User: The target is a sulfotransferase family protein from Xanthomonadaceae: MPSPPILILGMHRSGTSCLAGSLQQRGLFLGEVYESRPYNRKGNRENQQVMDLNDAVLAASGGAWDRPPRQLRWDAAAAARRDAIVASLAGGSDGAPWGFKDPRTLLTLPFWREGLGAVRFVGTFRHPARVVASLTARDPSMPARAALDLWLAYNERLLALHALAPFPLVDFDTTPMAYVAAVDALSGALGLRGSGGATDEFFEEELRSGTAPGDAPLPDAHAAMHTALLEAAGRA

The starting design is an 82-residue minibinder: MYDEEFEKLVEELKKAAEKGDDEKILEILKKKGKEYDNPQDFYFAVLIFAVRQKLKYEASGDNSTKVKKYDIIIKQVIKRLL

Backbone model:
């Protein structure tokens, strides 16, 4: 039986690539990942087969990454593809800790849970205003309200999963040293190497390229969700 | 999955939770779960909704009665997911 995978979860633009890259440097096997993008020279750390399957399951469900479906649907062919991806990643890990990252997985999690036995999670989140600023900067045609709605849809799934079975959550809105400390702590819990306290180049690069949020106040639902995520991540 | 049928389900769950009837809550979830090809998707949708509602009432400063109602639903649906 392969070891349980580590799934890296979070809304788009919430530091999932940074967390994946940081964990990969600490020994997490991600297989062959998409490593080059215009906005992230270190790559997005997403496996192409995982991304393609997530898109297919969302499409079969009448949705997309930006239109979460009301109900997931998949067939035996999709399930067989999932099982083949899992076997390939587990086999390629050669006994190392392994997993994958794709923000779409928050929308398709029941599909993956059906095919995985035990699974481990780590998550990351970011203030909704910063996510909205990042999304609309990448796609100026996306209304800010649509981006806010997406942030809520993804993060309510993240928080619901955390309520089901608590797992480490990282607040991306932090300092470089606090980020390294948080990732080292969760890496130790996952059986990965630490950084020794050195700053994480992925995090510092992400901060330099970040988009400033606007000044508009958050809707009540978004503020409440963000507070709940902070509580889930940082209560000490 | 926030259509009219789902809202009726949530109202049934709220009524059972108000009475503290944990067995009725499980019965409702099991019965409705059978209507889905993928019952785990349904249970997770209920969990998402219940968490959202709990946060709404906590944020509004609403009393612990409404929060407790959703806490009961959350605990019972988690049993179906585990």
């Amino acid at each position: 039986m392969p070891s349980p995978p580590i799934l890296i979860l979070g809304m788009h633009r919430s530091g999932t690539s940074c967390l994946a890259g940081s964990l990969q440097q600490r020994g997490l096997f991600l297989g062959e990942v998409y490593e080059s993008r215009p906005y992230n020279r270190k790559g997005n750390r997403e496996n192409q087969q995982v991304m393609d399957l997530n898109d297919a399951v969302l499409a079969a469900s009448g949705g997309a990454w930006d239109r979460p479906p009301r109900q997931l649907r998949w067939d035996a062919a999709a399930a067989a593809r999932r099982d083949a991806i899992v076997a390939s990643l587990a086999g390629g890990s050669d006994g190392a800790p392994w997993g994958f990252k794709d923000p779409r997985t928050l929308l398709t999690l029941p599909f993956w849970r059906e095919g995985l036995g035990a699974v481990r999670f780590v998550g990351t989140f970011r203030h909704p205003a910063r996510v909205v600023a990042s999304l609309t900067a990448r796609d100026p045609s996306m209304p800010a309200r649509a981006a806010l709605d997406l942030w809520l849809a993804y993060n309510e799934r993240l928080l619901a999963l955390h309520a089901l079975a608590p797992f480490p959550l990282v607040d991306f809105d932090t300092t470089p040293m606090a980020y390294v400390a948080a990732v080292d702590a969760l890496s130790g819990a996952l059986g990965l190497r630490g950084s020794g306290g050195a700053t994480d180049e992925f995090f510092e690069e992400e901060l330099r390229s970040g988009t400033a949020p606007g000044d508009a106040p958050l809707p009540d639902a978004h503020a409440a969700m963000h507070t709940a995520l902070l509580e889930a991540a940082g209560r000490a | 999955m926030y259509d009219e049928e789902f809202e009726k389900l949530v109202e049934e769950l709220k009524k059972a939770a108000e009475k503290g009837d944990d067995e009725k809550i499980l019965e409702i979830l099991k019965k409705k779960g059978k209507e889905y090809d993928n019952p785990q998707d349904f249970y997770f949708a209920v969990l998402i909704f219940a968490v959202r509602q709990k946060l709404k009432y906590e944020a509004s400063g609403d009393n612990s009665t409404k929060v407790k109602k959703y806490d009961i639903i959350i605990k019972q649906v988690i049993k179906r997911l585990l």

Where do they meet?

Advisor: Every structure and binding outcome here is a computational prediction, with no assay behind it. The binder's third helix lies across the target's P110 and its helical stretch from E156 to L161, reaching M225 and A228. Binder residues 36 to 41 meet the target loop around L72, and the binder's C-terminal end covers target L164.

User: Taking the starting binder as the working design, in what direction, if any, would F44L move predicted binding?

Advisor: Sharply downward. F44, on the third helix, rests against target P110, R157, A160 and L161, whereas leucine only grazes P110 and L161. The smaller side chain probably leaves this largely nonpolar patch underfilled.

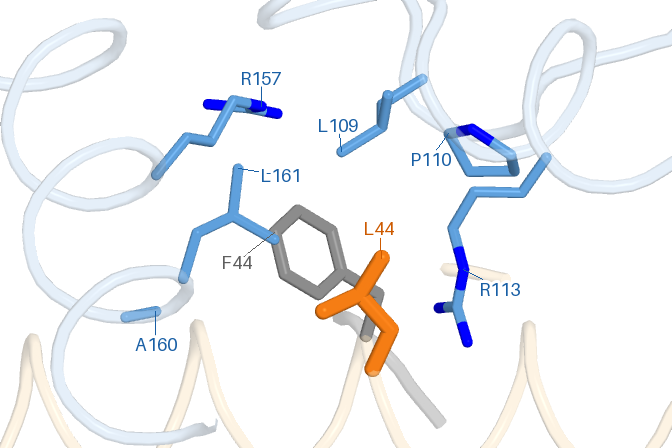
F44L beside target P110, R157, A160 and L161, with the old side chain gray, the new one orange and target residues blue. These views use one predicted model apiece and draw its polar contacts as dashes; a bond that most other predictions lack is treated as absent in the text.

User: Is the D37E variant predicted to improve on the working design?

Advisor: No, they are roughly equal. Neither acid makes a lasting target contact from this loop position, and the charge is unchanged.

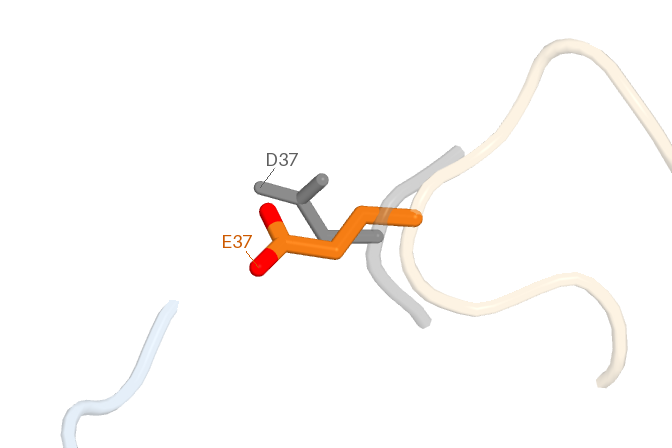
D37E, with no target residue near enough to draw.

User: True or false: F44L/I48V is predicted to bind less tightly than the working design.

Advisor: True, much less tightly. Valine keeps the contacts that I48, a turn further along the helix, makes with target E156 and R157, but L44 reaches only P110. F44L alone is already costly, so valine's share is unclear.

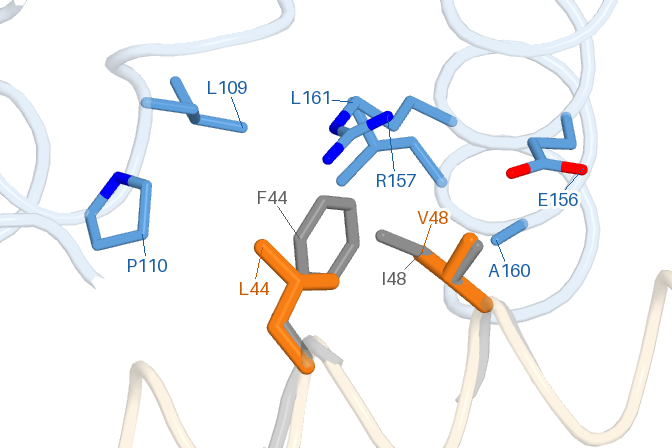
F44L/I48V with target P110, E156, R157, A160 and L161.

User: Is predicted binding gained or reduced with M1L/I48L?

Advisor: Greatly reduced. The binder's first residue merely brushes the target, at R70 before and Q71 after. L48 adds target A160 to its contacts, but binder D41 loses P110 and binder L55 loses A228. The helix may sit less snugly, though neither mutation can be singled out.

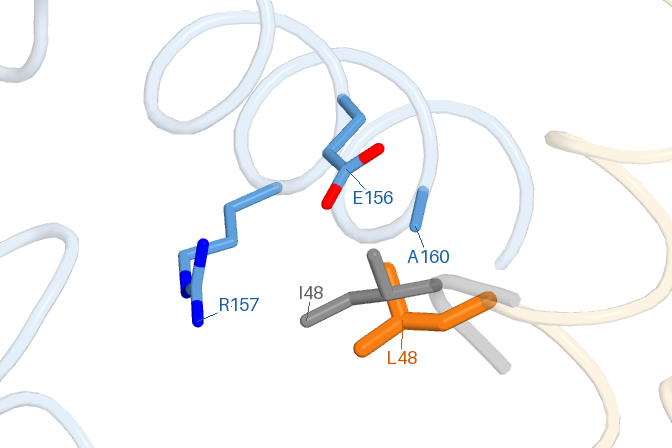
I48L with target E156, R157 and A160.

User: Is modelled binding diminished in the F44V/L81W variant?

Advisor: No, it is about the same, but the binder adopts a different pose. V44 leaves the phenylalanine's patch for target L152 and E156. Position 81, on the fourth helix, trades target L164 for E156, R157 and A160. This says little about either mutation in the original pose, and the working design stands.

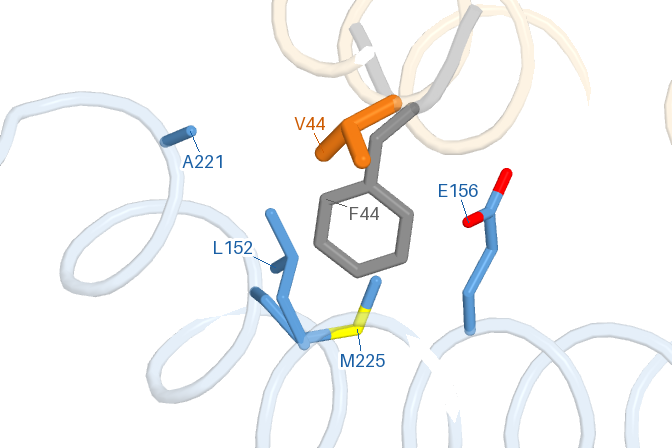
F44V near target L152, E156, A221 and M225, with the old binder laid onto the new pose.

User: Which way, if any, would D41F move predicted binding?

Advisor: Steeply downward. D41, early in the third helix, hydrogen-bonds to the backbone of target L72 and lies against L72 and P110. A phenylalanine side chain cannot make that bond, which may contribute, but the variant has no reliable pose to interpret.

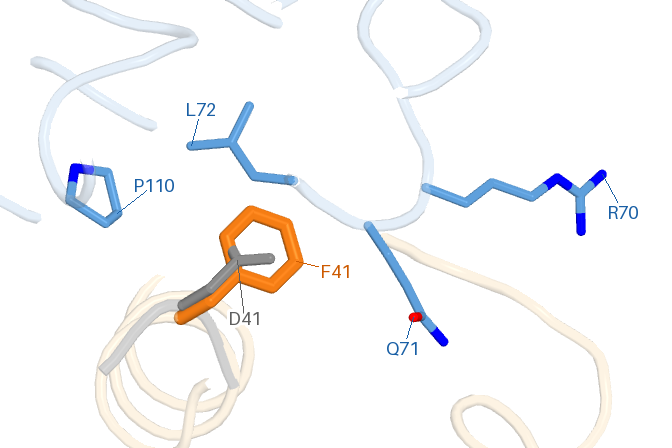
D41F with target R70, Q71, L72 and P110.

User: Is I48F/L81Y expected to be an improvement?

Advisor: No, a large step backward. Aromatic rings replace the side chains touching target E156 and R157 at position 48, and L164 at position 81. Crowding is conceivable, but the binder's placement is too uncertain to tell.

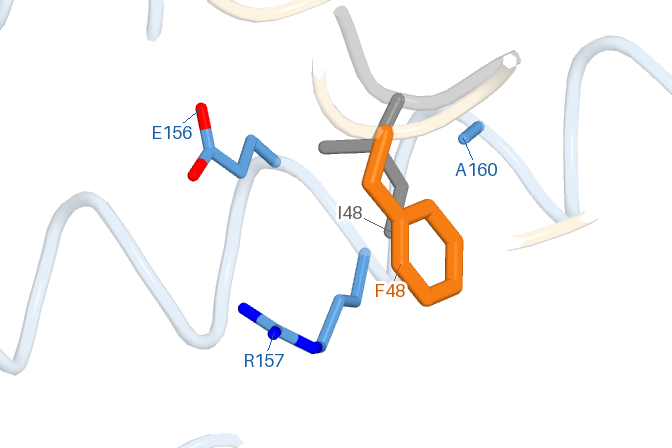
I48F with target E156, R157 and A160.

User: True or false: Q40L weakens predicted binding.

Advisor: True. Neither side chain at this third-helix position holds a steady target contact. Elsewhere, binder E7 gains a salt bridge to target R70, while D41 loses P110 and F44 loses A160, so the cost may be indirect.

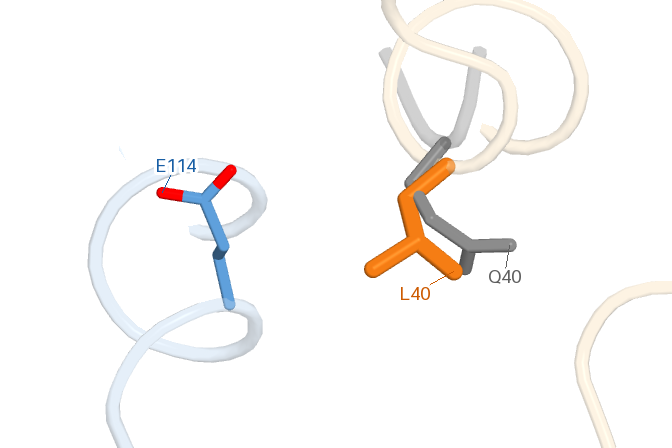
Q40L near target E114.

User: Does N38I gain or reduce computed binding?

Advisor: It reduces it greatly. Asparagine and isoleucine both lie against target W74, so the contacts leave this unexplained. Asparagine may suit the shape of the binder's loop better than a branched, nonpolar residue.

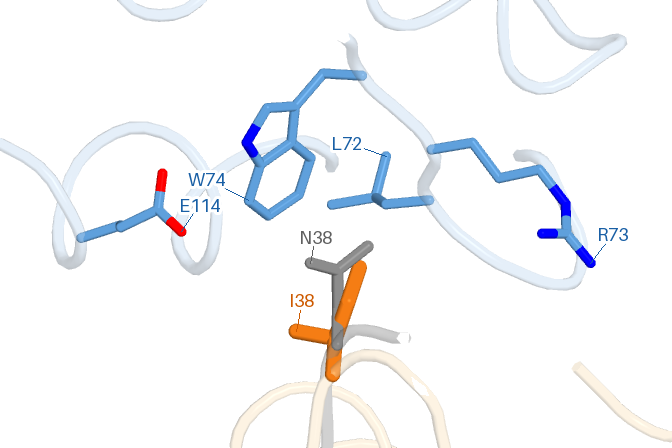
N38I with target L72, R73, W74 and E114.

User: Is predicted binding diminished with L55V?

Advisor: No, it is greatly enhanced. L55, far along the third helix, touches target M225 and A228. Valine keeps both and adds A224, which binder A59 now reaches too. The shorter side chain plausibly lets the helix settle closer to this alanine-rich surface. L55V is carried into the working design.

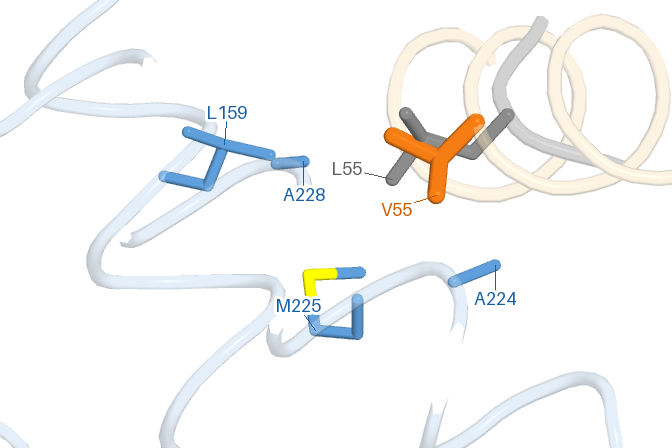
L55V with target L159, A224, M225 and A228.

User: With V55 in place, in what direction would D41F move predicted binding?

Advisor: Far downward again. The aspartate's hydrogen bond to target L72 is no longer possible, and no dependable pose emerges.

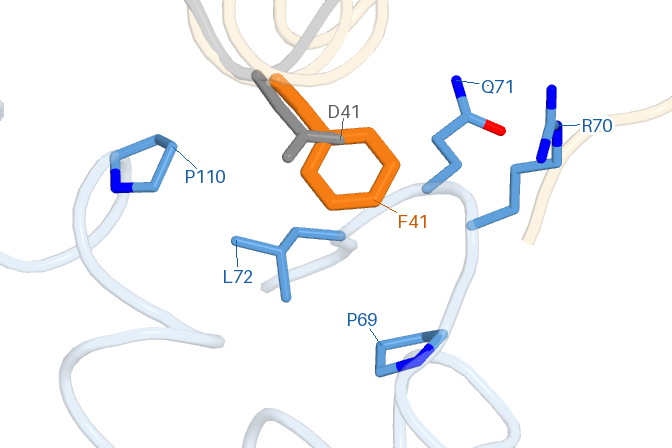
D41F with target P69, R70, Q71, L72 and P110, the variant laid onto the earlier design's pose.

User: Is D41L predicted to do better than the working design?

Advisor: No, much worse, and its placement is also uncertain. Leucine is nearer aspartate in size yet fares badly too, suggesting that losing the polar link to target L72 matters beyond any added bulk.

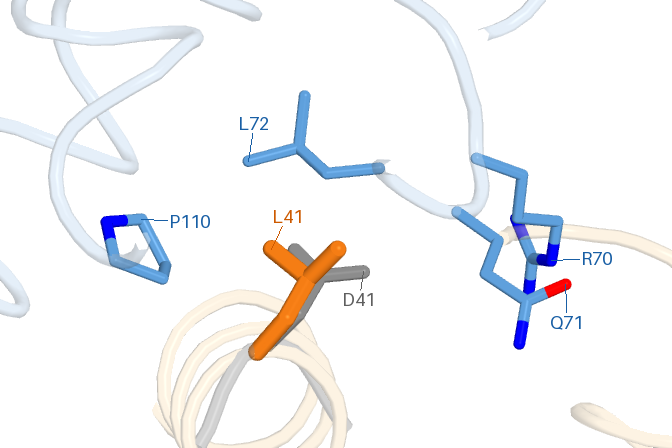
D41L with target R70, Q71, L72 and P110, the variant laid onto the earlier design's pose.

User: True or false: the I48P variant is expected to bind less tightly.

Advisor: True, by a wide margin. In the working design, I48 touches target E156, R157 and A160; proline keeps only E156. The pose shifts, and although binder R52 picks up L152, N38 loses W74, F44 loses L161, and L81 loses a backbone hydrogen bond to R113. Proline probably distorts the helix, since it lacks a backbone NH.

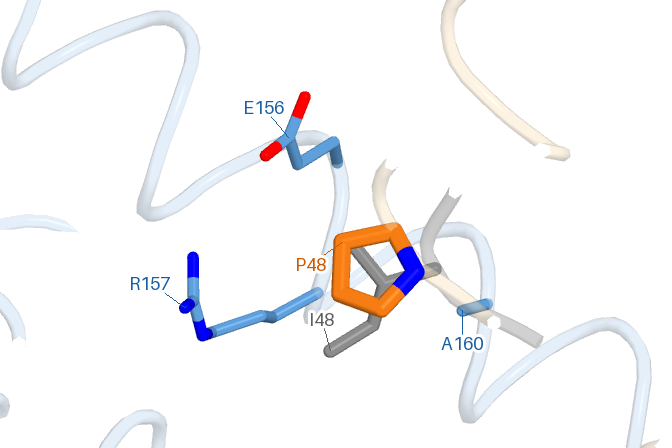
I48P with target E156, R157 and A160.

User: Is modelled binding gained or reduced with A45E/I48T?

Advisor: Gained. A45, on the third helix, has no steady target contact, whereas glutamate forms a salt bridge with target R157. T48 gives up A160 but stays against E156 and R157, and binder F44 gains contact with R157. Charge pairing and a small polar neighbour may both suit this charged spot, though their contributions cannot be separated. Both mutations join V55 in the working design.

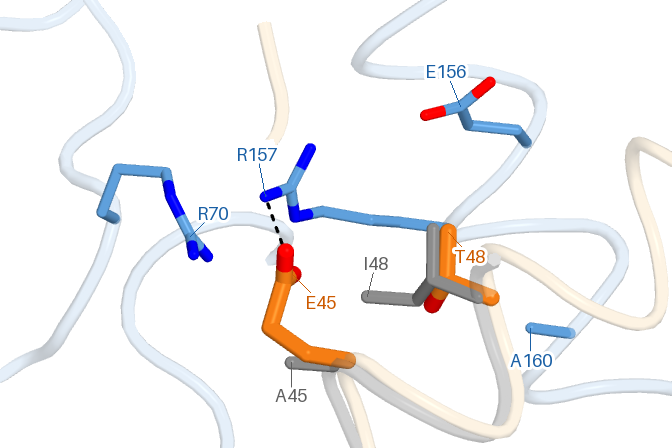
A45E/I48T with target R70, E156, R157 and A160.

User: Does D41F/F44L diminish predicted binding?

Advisor: No, it stays roughly level. F41 gives up the hydrogen bond but spreads over target R70, Q71, L72 and P110. L44 touches only P110, leaving R157, A160 and L161. Binder L81 also loses its bond to R113, and L82 loses L164.

Each mutation alone is very costly in earlier designs. The new ring's contacts may offset the losses here, but E45 and T48 are also present, so the cause is uncertain. The working design is unchanged.

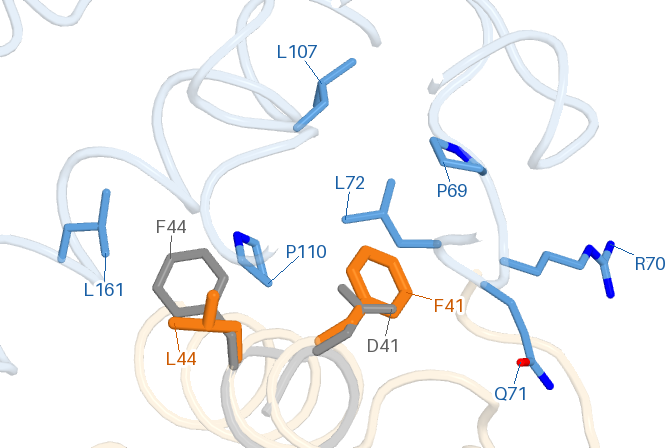
D41F/F44L with target P69, R70, Q71, L72, L107, P110 and L161.

User: In what direction, if any, would V55W move predicted binding?

Advisor: Strongly downward. Valine touches target A224, M225 and A228, while tryptophan retains only A228. Its bulk probably holds the helix away, consistent with valine also outdoing leucine.

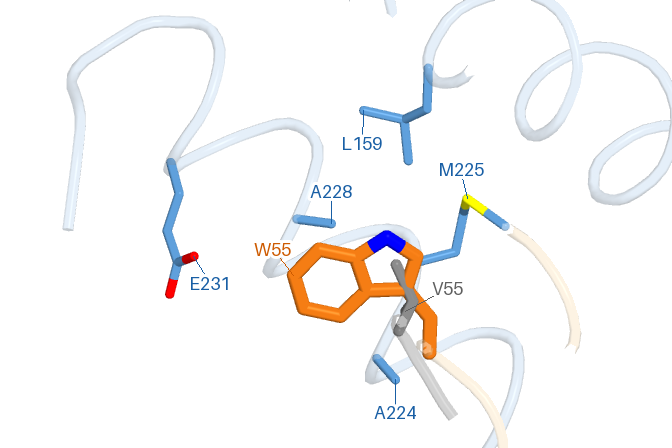
V55W with target L159, A224, M225, A228 and E231.

User: Which design comes out best overall?

Advisor: The one carrying A45E/I48T/L55V, which has a confidently modelled interface and is predicted to bind far better than the start: MYDEEFEKLVEELKKAAEKGDDEKILEILKKKGKEYDNPQDFYFEVLTFAVRQKVKYEASGDNSTKVKKYDIIIKQVIKRLL

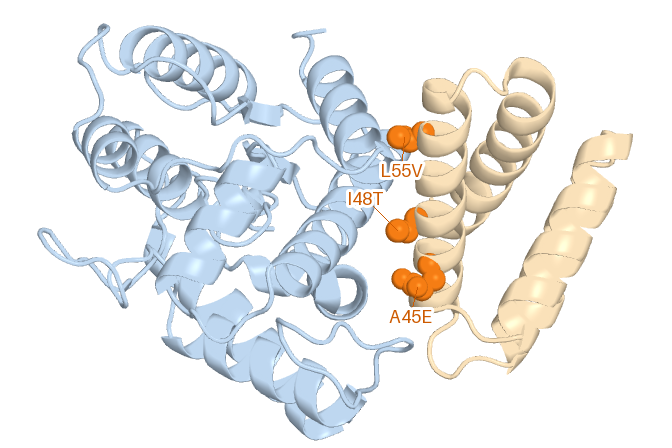
The final complex, with the target pale blue, the binder pale orange and the side chains changed by A45E/I48T/L55V as orange spheres.

User: So what does this target want from a binder?

Advisor: The predictions favor a helix with a nonpolar core of contacts: aromatic F44 against target R157, A160 and L161, with L47 and V51 also covering A160. At position 55 they prefer compact valine against A224, M225 and A228, the clearest gain from a single mutation.

Alongside that core, they favor complementary charges, with binder E45 pairing with target R157 and binder R52 with E156. Threonine at 48 is favored together with E45. Polar D41 and N38 both hydrogen-bond to the backbone of target L72 in the final model, while the binder's nonpolar I78, L81 and L82 cover L164.

They argue against bulk at 55, proline at 48, isoleucine at 38 and leucine at 40. They also disfavor leucine at 44, or a nonpolar residue at 41, as a lone mutation; paired changes involving those positions at best break even.